Client: The target is the glycosyl transferase family 28 C-terminal domain-containing protein from unclassified Bacteroidota, and the binder is a 66-residue minibinder.
Target sequence: MDIYRNVAVISGLEPHRTILQERLLKLFARKAEKSLIVEGKPADTVRHRQIYGVDVVSHLDDTDLAFVLQNADNIYCRSGYSTLMDLYALGINRATLIPTPGQTEQEYLAEYFANKGFEVMKQWEV
Starting binder, the first parent sequence: EDEERREERRELRLQFFPEMFEYLMKLIEKFRENNGNPSFRDIRRKLRKEFKPFREEFEERFEEED
Every structure and outcome here is computed, not measured, so each effect on binding is a prediction read from modelled complexes. The first step makes two replacements in the binder, p.Leu14Lys in helix 1 and p.Arg44Tyr in helix 2. What happens?

Consultant: Computed binding goes down by a large margin, and the parent sequence stays as it is. In the parent, the binder's Leu14 rests against Tyr108 of the target, while its Arg44 forms salt bridges with Asp62 and Asp86. With both replaced, the model no longer settles on a trustworthy way of docking, so there are no new contacts to interpret. The pair alone can't say which replacement matters more.

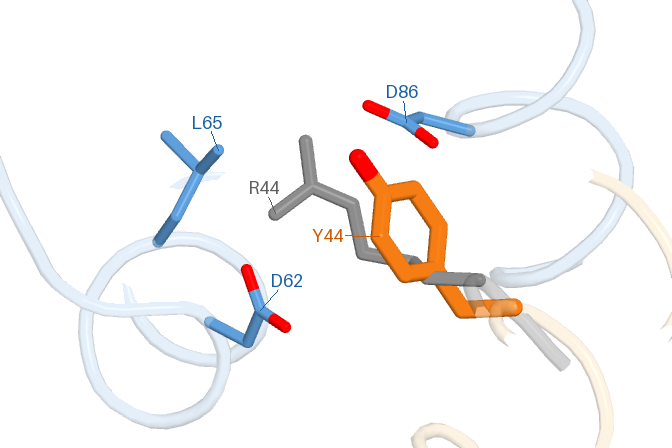
Close-up of p.Arg44Tyr, with the old side chain in gray, the new one in orange and target residues Asp62, Leu65 and Asp86 in blue. Here and below, any dashes link polar atoms that lie close in one sampled model; the text goes by what most predictions agree on, which may be fewer bonds.

Client: The next step is p.Glu29Pro, in helix 1. How does the binder fare?

Consultant: Computed binding holds about level, so the replacement isn't kept. Glu29 hydrogen-bonds to target Tyr88 and lies against it; Pro29 has no lasting contact with the target. Elsewhere, binder Phe51 gains a contact with Met85 and Ile28 loses one with the same residue. Proline usually disturbs a helix, and a hydrogen bond is gone too, so a drop would be no surprise. The contacts don't explain why none is predicted.

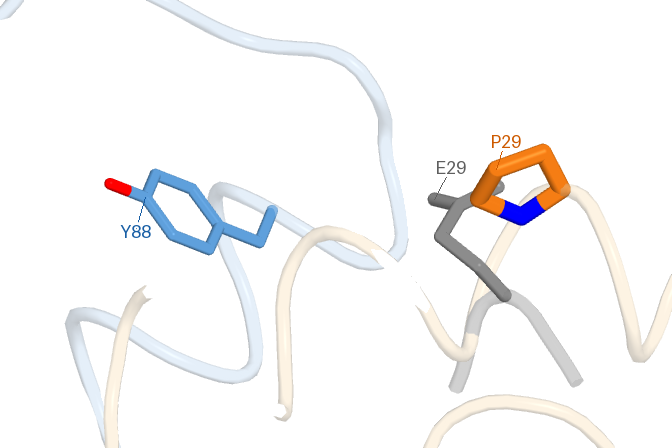
Close-up of p.Glu29Pro beside target residue Tyr88.

Client: Now p.Arg44Tyr by itself, with Leu14 left alone. What is the effect?

Consultant: It is predicted to bind far worse, and Arg44 stays in the parent sequence. This single replacement is enough to cost the model its dependable docking. Arg44 sits between two target acids in contact terms, bridging to both Asp62 and Asp86. Tyrosine is neutral and can't form either salt bridge, which probably accounts for much of the loss.

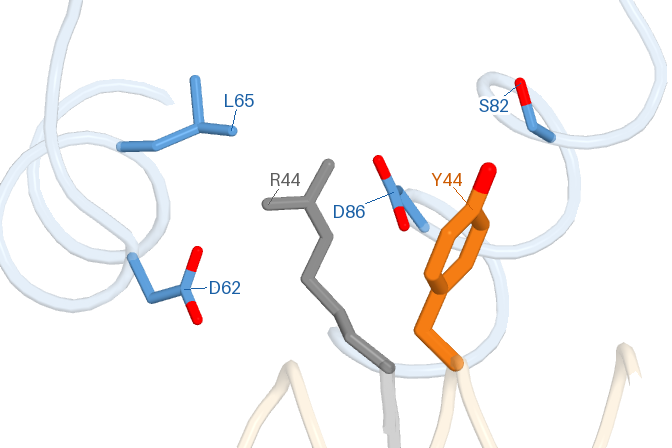
Close-up of p.Arg44Tyr, the variant laid onto the earlier design's pose, with target residues Asp62, Leu65, Ser82 and Asp86.

Client: A neighbour in helix 2 comes next: p.Arg41Phe. Does the design gain or lose?

Consultant: It loses: computed binding goes down, though less drastically than with Tyr44, and the parent sequence is unchanged. Arg41 touches target Asp62 and forms a salt bridge with it. Phe41 still touches Asp62, and adds Thr63, but the salt bridge has gone, and Phe40 beside it loses its own contact with Asp62. A likely reason is that an uncharged ring is a poor exchange for a positive charge next to an acid.

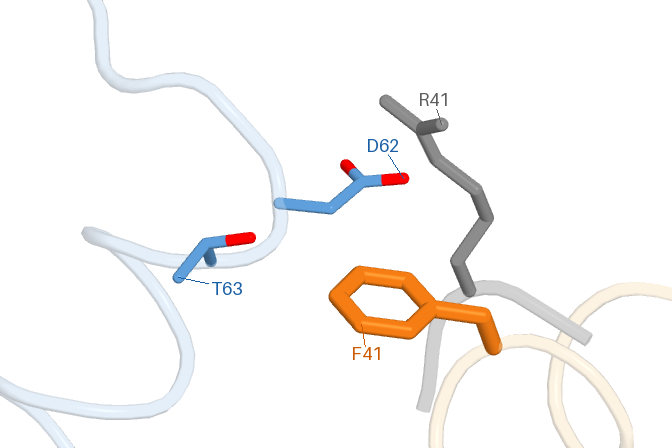
Close-up of p.Arg41Phe with target residues Asp62 and Thr63.

Client: Back in helix 1, p.Leu14Tyr. What does the larger, more polar side chain do?

Consultant: Very little to the prediction: computed binding is about the same, and Leu14 is retained. Leu14 contacts only Tyr108 on the target. Tyr14 keeps that contact and adds Glu111, both touching it and hydrogen-bonding to it. Binder Arg13 also reaches Tyr108, while Glu29 no longer rests on Tyr88. The extra contacts bring no predicted benefit, and nothing in the model shows clearly why.

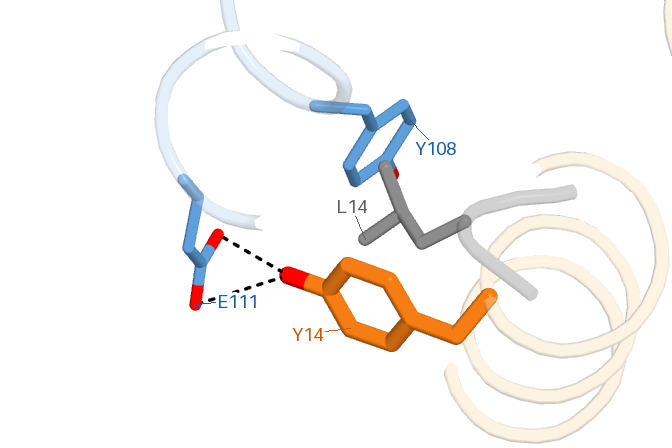
Close-up of p.Leu14Tyr, the old binder laid onto the new pose, with target residues Tyr108 and Glu111.

Client: At the same position, p.Leu14Ile?

Consultant: Again no real change in computed binding, so the parent sequence carries on. Ile14 has no lasting contact with the target, whereas Leu14 had Tyr108. Three other binder contacts also disappear: Phe17 with Glu105, Phe21 with Leu84 and Ile28 with Met85. That the prediction stays level suggests that none of these contacts is essential by itself.

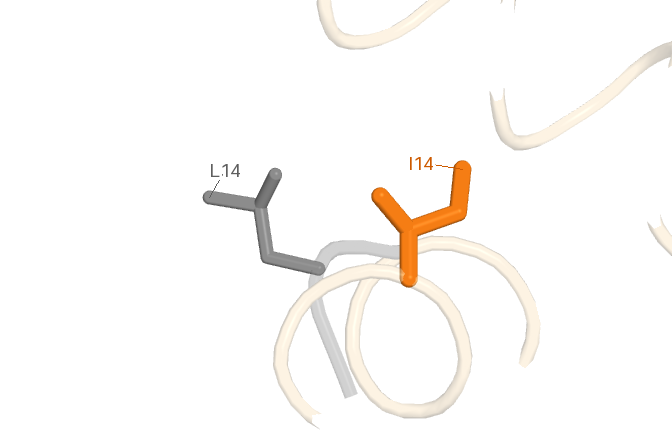
Close-up of p.Leu14Ile, the old binder laid onto the new pose, with no target residue near enough to be drawn.

Client: The next replacement, p.Phe17Leu, swaps an aromatic side chain in helix 1 for a smaller aliphatic one. What follows?

Consultant: Computed binding stays roughly where it was, and Phe17 remains. In the parent, Phe17 lies against Glu105 of the target. Leu17 keeps that and also meets Tyr81 and Leu109, while binder Arg10 picks up Thr104. Against those gains, Ile28 loses Met85 and Glu29 loses its packing on Tyr88. Position 17 evidently doesn't depend on an aromatic ring in this model.

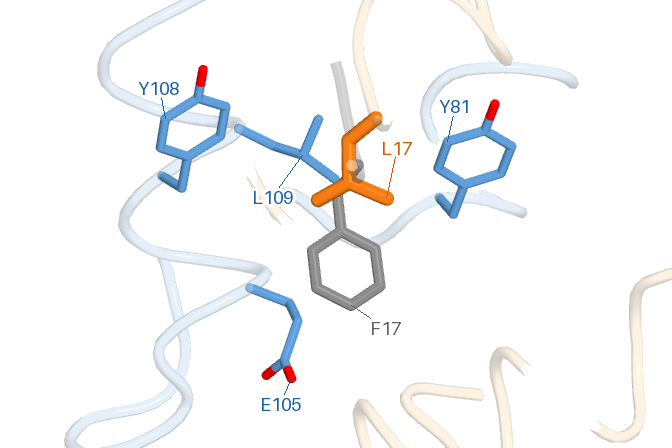
Close-up of p.Phe17Leu with target residues Tyr81, Glu105, Tyr108 and Leu109.

Client: In helix 2, the step is p.Phe40Val. What is the prediction?

Consultant: Far worse computed binding, and the parent sequence keeps Phe40. That side chain touches five target residues: Asp62, Ala66, Asp86, Ala89 and Leu90. With Val40, the model can't place the binder with any assurance. Valine is much smaller than phenylalanine, so it probably can't cover the same surface.

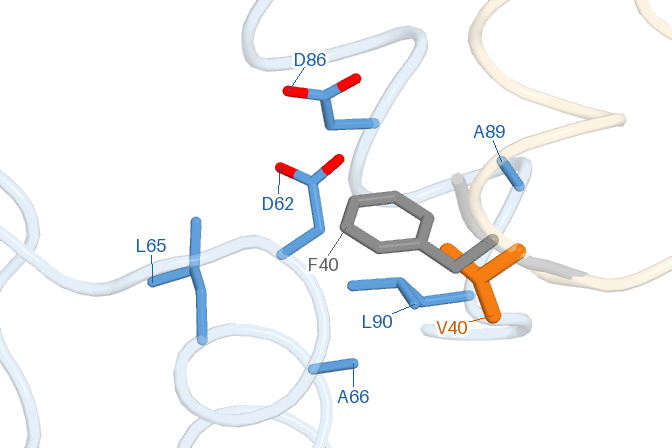
Close-up of p.Phe40Val with target residues Asp62, Leu65, Ala66, Asp86, Ala89 and Leu90.

Client: Position 14 returns with a small polar residue, p.Leu14Asn. How does it compare?

Consultant: It comes out level with the parent sequence in computed binding, and isn't carried forward. Asn14 still rests on target Tyr108, and its backbone now hydrogen-bonds to that residue as well. Glu29 gives up its packing on Tyr88. Tyrosine, isoleucine and asparagine have now all been tolerated here, so the position seems undemanding.

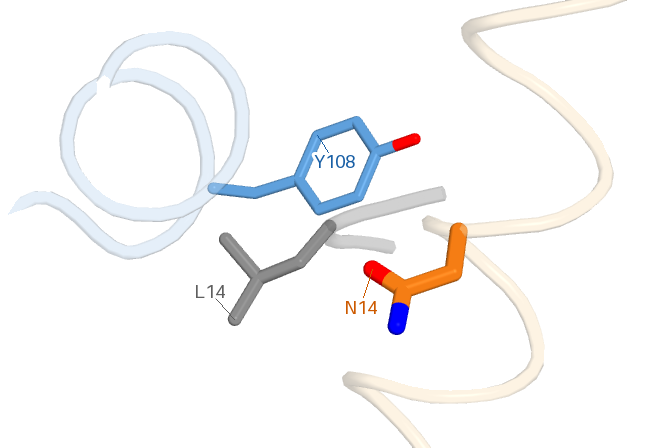
Close-up of p.Leu14Asn, the old binder laid onto the new pose, with target residue Tyr108.

Client: Two replacements in helix 1 now come together, p.Leu14Lys and p.Met25Leu. What do they do?

Consultant: The double variant is predicted to bind worse, so neither is kept. Lys14 holds on to Tyr108, as Leu14 did. Met25 touches Met85 and Tyr88 on the target, but Leu25 touches only Tyr88. Arg13 gains a hydrogen bond to Thr104, Ile28 loses Met85, and Glu29 loses both its hydrogen bond to Tyr88 and its packing there. As it stands, the pair doesn't separate the two effects.

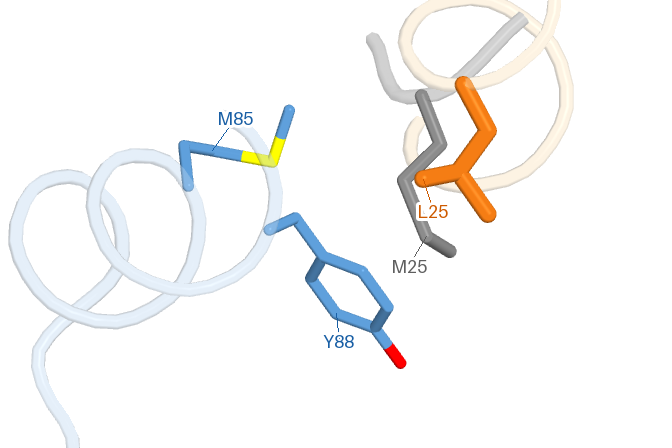
Close-up of p.Met25Leu, from the variant that also carries p.Leu14Lys, with target residues Met85 and Tyr88.

Client: Then p.Met25Leu alone, with Leu14 restored?

Consultant: Computed binding goes down here too, and Met25 stays. So the leucine is enough to cause a loss without Lys14. As before, residue 25 keeps Tyr88 but gives up Met85, and the contacts of Ile28 with Met85 and of Glu29 with Tyr88 vanish. Those last losses also appear in variants that hold level, so the missing contact between residue 25 and Met85 is the likelier cause.

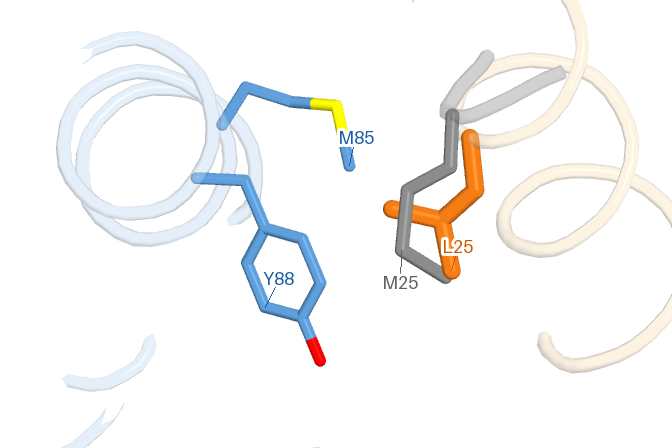
Close-up of p.Met25Leu as a single replacement, with target residues Met85 and Tyr88.

Client: The next step joins p.Met25Val in helix 1 with p.Arg44Asn in helix 2. What is the result?

Consultant: A large fall in computed binding; the parent sequence is untouched. The model offers no docking for this variant that can be relied on. Met25 loses its place against Met85 and Tyr88, and Arg44 its salt bridges with Asp62 and Asp86. Asparagine is polar but uncharged, so it can't restore those bridges. That fits the result for Tyr44, though the share due to Val25 remains unknown.

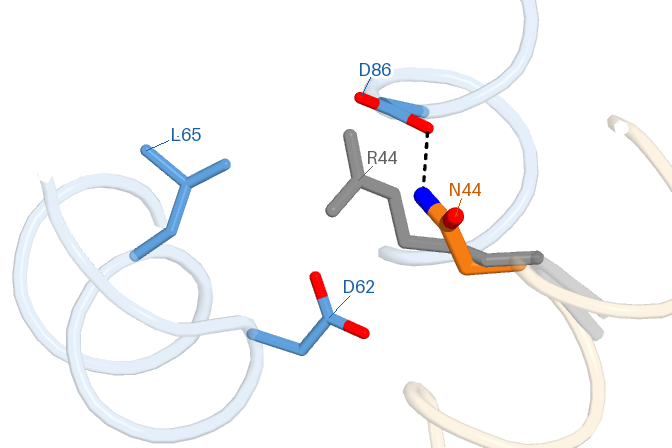
Close-up of p.Arg44Asn, from the variant that also carries p.Met25Val, with target residues Asp62, Leu65 and Asp86.

Client: Next is p.Pro18Asp, in helix 1. Pro18 has no lasting contact with the target. What does aspartate change?

Consultant: Computed binding goes up, and the variant with Asp18 becomes the parent sequence. Asp18 hydrogen-bonds to target Tyr112, lies against it and forms a salt bridge with Lys116. The whole pose shifts: Arg10 now bridges to Glu111, and Arg13 rests on Tyr108. In return, Leu14 leaves Tyr108, Phe17 leaves Glu105 and Phe21 leaves Leu84. A negative charge near a lysine is a plausible source of the gain, but the shift may contribute as well.

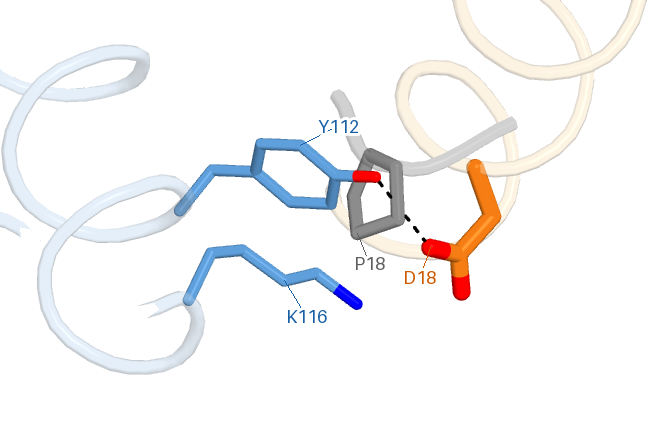
Close-up of p.Pro18Asp, the old binder laid onto the new pose, with target residues Tyr112 and Lys116.

Client: On that new parent, two helix 2 residues change at once: p.Phe40Tyr and p.Arg55Trp. What now?

Consultant: Predicted to bind worse, so Asp18 goes forward without them. Tyr40 keeps Asp62, Asp86, Ala89 and Leu90 but loses Ala66. Arg55 had touched Tyr81 and formed a salt bridge with Glu105; Trp55 merely rests against Glu105. Phe17 and Met20 also leave Tyr81, and Arg32 loses its hydrogen bond to the backbone of Ala89, although Arg41 gains a salt bridge with Asp62. Losing the charge pair at position 55 may hurt, but the two replacements can't be told apart.

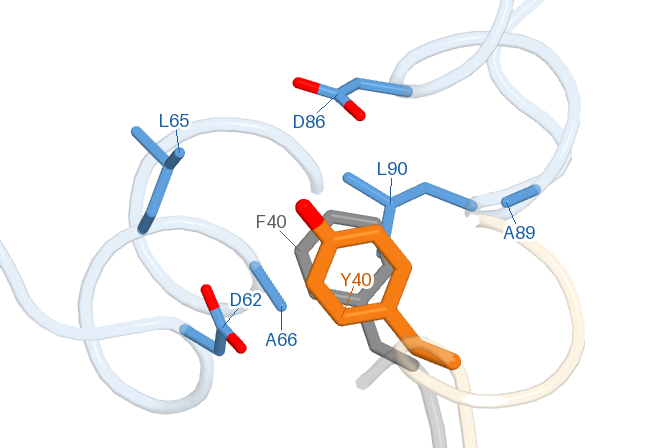
Close-up of p.Phe40Tyr, from the variant that also carries p.Arg55Trp, with target residues Asp62, Leu65, Ala66, Asp86, Ala89 and Leu90.

Client: In helix 1, p.Met20Phe?

Consultant: This is predicted to bind better, and Phe20 joins Asp18 in the parent sequence. Met20 touches only Tyr81 on the target, while Phe20 touches Tyr81 and Met85. Nearby, Phe21 recovers Leu84 and Leu24 gains Tyr88, though Phe17 loses Tyr81. The likely advantage is a broad aromatic side chain that covers more of a greasy, ring-rich surface.

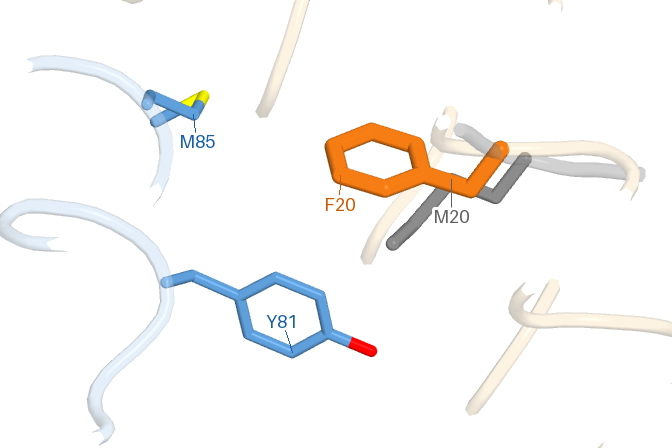
Close-up of p.Met20Phe with target residues Tyr81 and Met85.

Client: The next pair is p.Leu24Phe in helix 1 and p.Phe51His in helix 2. How does that turn out?

Consultant: Computed binding goes down, and both original residues stay. Leu24 had contacted Met85 and Tyr88; Phe24 keeps only Met85. Phe51 had rested on Tyr81 and Met85, whereas His51 just grazes Tyr81 and Ser82. Phe21 trades Leu84 for Met85, and Phe58 gains Tyr108. Histidine is more polar than phenylalanine and may suit this greasy surface less, but the losses at 24 and 51 come together and can't be apportioned.

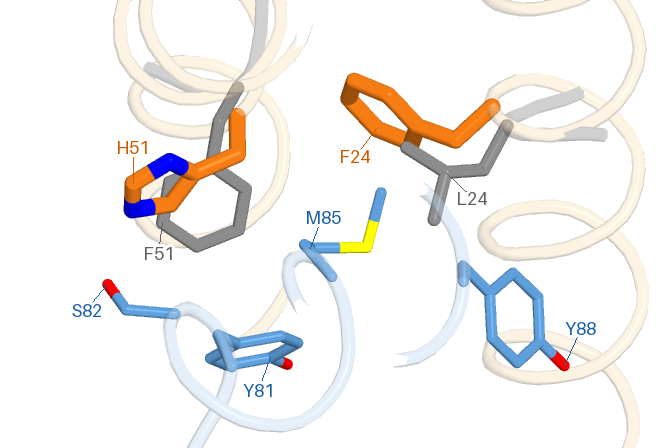
Close-up of p.Leu24Phe and p.Phe51His with target residues Tyr81, Ser82, Met85 and Tyr88.

Client: Position 44 again, this time p.Arg44Lys. Does another positive residue serve?

Consultant: It does about as well: computed binding is essentially unchanged, and the parent sequence keeps arginine. Lys44 holds the salt bridge with Asp62 and still touches Asp86, though it no longer bridges to it. Set beside the large losses with tyrosine, and with asparagine in a double variant, this suggests that the positive charge matters most here.

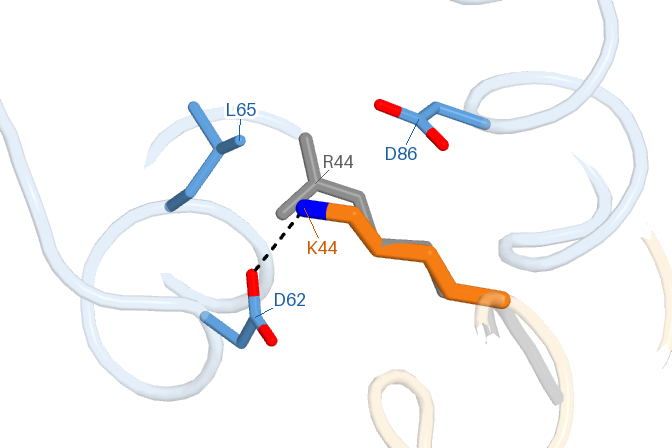
Close-up of p.Arg44Lys with target residues Asp62, Leu65 and Asp86.

Client: And p.Leu14Ile, now tried on the parent with Asp18 and Phe20?

Consultant: No meaningful change in computed binding, as in the earlier background, so Leu14 stays. In this pose Leu14 rests against target Tyr112, and Ile14 does the same. The two are similar in size and equally greasy, so the even result is unsurprising.

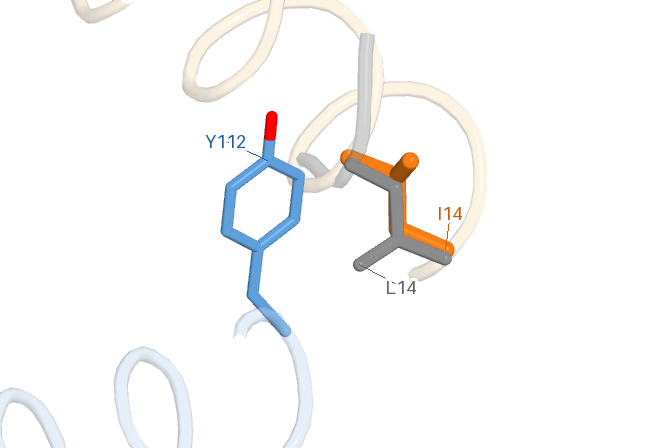
Close-up of p.Leu14Ile in the parent with Asp18 and Phe20, with target residue Tyr112.

Client: The next step combines p.Phe17Ala and p.Met25Leu, both in helix 1. What is predicted?

Consultant: Computed binding goes up, and both replacements enter the parent sequence. Phe17 had touched Tyr108, Leu109 and Tyr112; Ala17 keeps only Tyr112. Leu25 holds Tyr88, the one contact Met25 has in this background. Around them, Arg13 gains Thr104, Leu14 gains Glu111 and Phe16 gains Tyr81, while Phe21 loses Leu109 and Tyr112. Perhaps the smaller Ala17 lets its neighbours settle closer. Leu25 lowered computed binding in the starting design, but there it gave up a contact with Met85 that this parent no longer has. The credit can't be divided between the two.

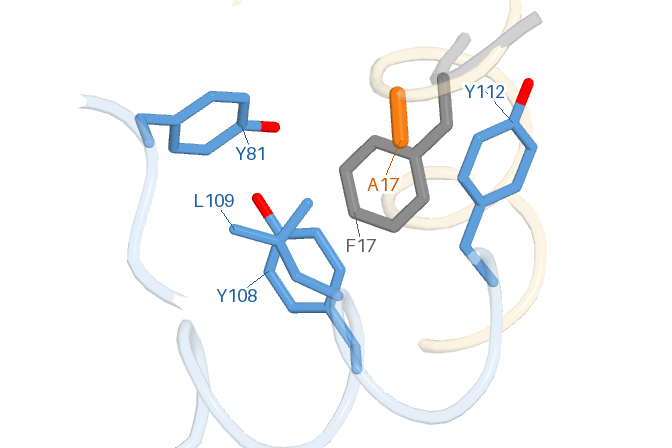
Close-up of p.Phe17Ala, from the variant that also carries p.Met25Leu, with target residues Tyr81, Tyr108, Leu109 and Tyr112.

Client: Which sequence stands best overall, and how far has it come?

Consultant: The best is the latest parent sequence, which carries Ala17, Asp18, Phe20 and Leu25. It is predicted to bind far better than the starting design, and the model is confident of its interface.
Final binder: EDEERREERRELRLQFADEFFEYLLKLIEKFRENNGNPSFRDIRRKLRKEFKPFREEFEERFEEED

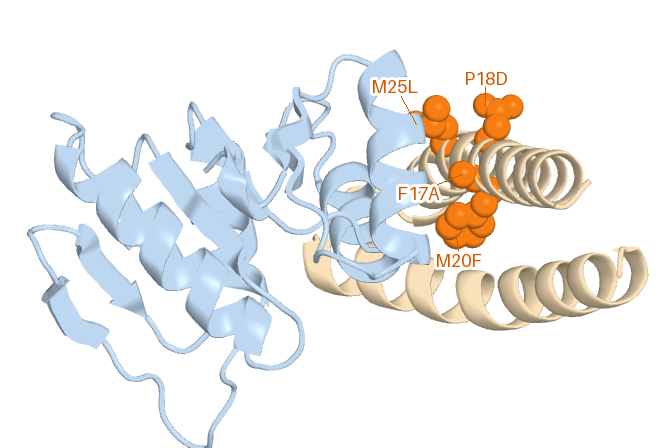
The whole final complex, with the target in pale blue, the binder in pale orange and the side chains that differ from the start as orange spheres.

Client: What, then, does this target want from a binder?

Consultant: The predictions favor two helices that combine greasy contacts with well-placed charges. In helix 1, Phe16, Phe20, Phe21, Leu24, Leu25 and Ile28 cover a target surface built around Tyr81, Met85 and Tyr88. Position 20 favors a large aromatic over methionine. Position 25 depends on its surroundings: leucine lowers computed binding in the starting design but belongs to a favorable pair later. Position 17 accepts leucine, and alanine does well in that same pair, so bulk isn't needed there. Position 14 is permissive and a poor place to look for large gains.

In helix 2, Phe40 is a main anchor, touching Asp62, Ala66, Asp86, Ala89 and Leu90. Valine there is predicted to be very costly; tyrosine has been tried only alongside Trp55, so its own effect is open. Phe51 rests on Tyr81 and Met85 and is best left greasy, though the evidence against histidine comes from a pair.

Charge should answer charge. Position 44 needs a positive side chain facing Asp62 and Asp86, and lysine serves about as well as arginine. Arg41, next to Asp62, is also better kept than replaced by phenylalanine. Arg10, Arg48 and Arg55 form salt bridges with Glu111, Asp86 and Glu105 in the final model, although only position 55 has been varied, and only in a pair. At position 18, aspartate is favored over proline; its contact with Tyr112 persists in the final model, while the salt bridge with Lys116 does not.

What to avoid, then, is neutralizing position 44, shrinking Phe40, or judging a replacement by its number of contacts: Tyr14 gains some without predicted benefit, and Pro29 loses some without predicted harm.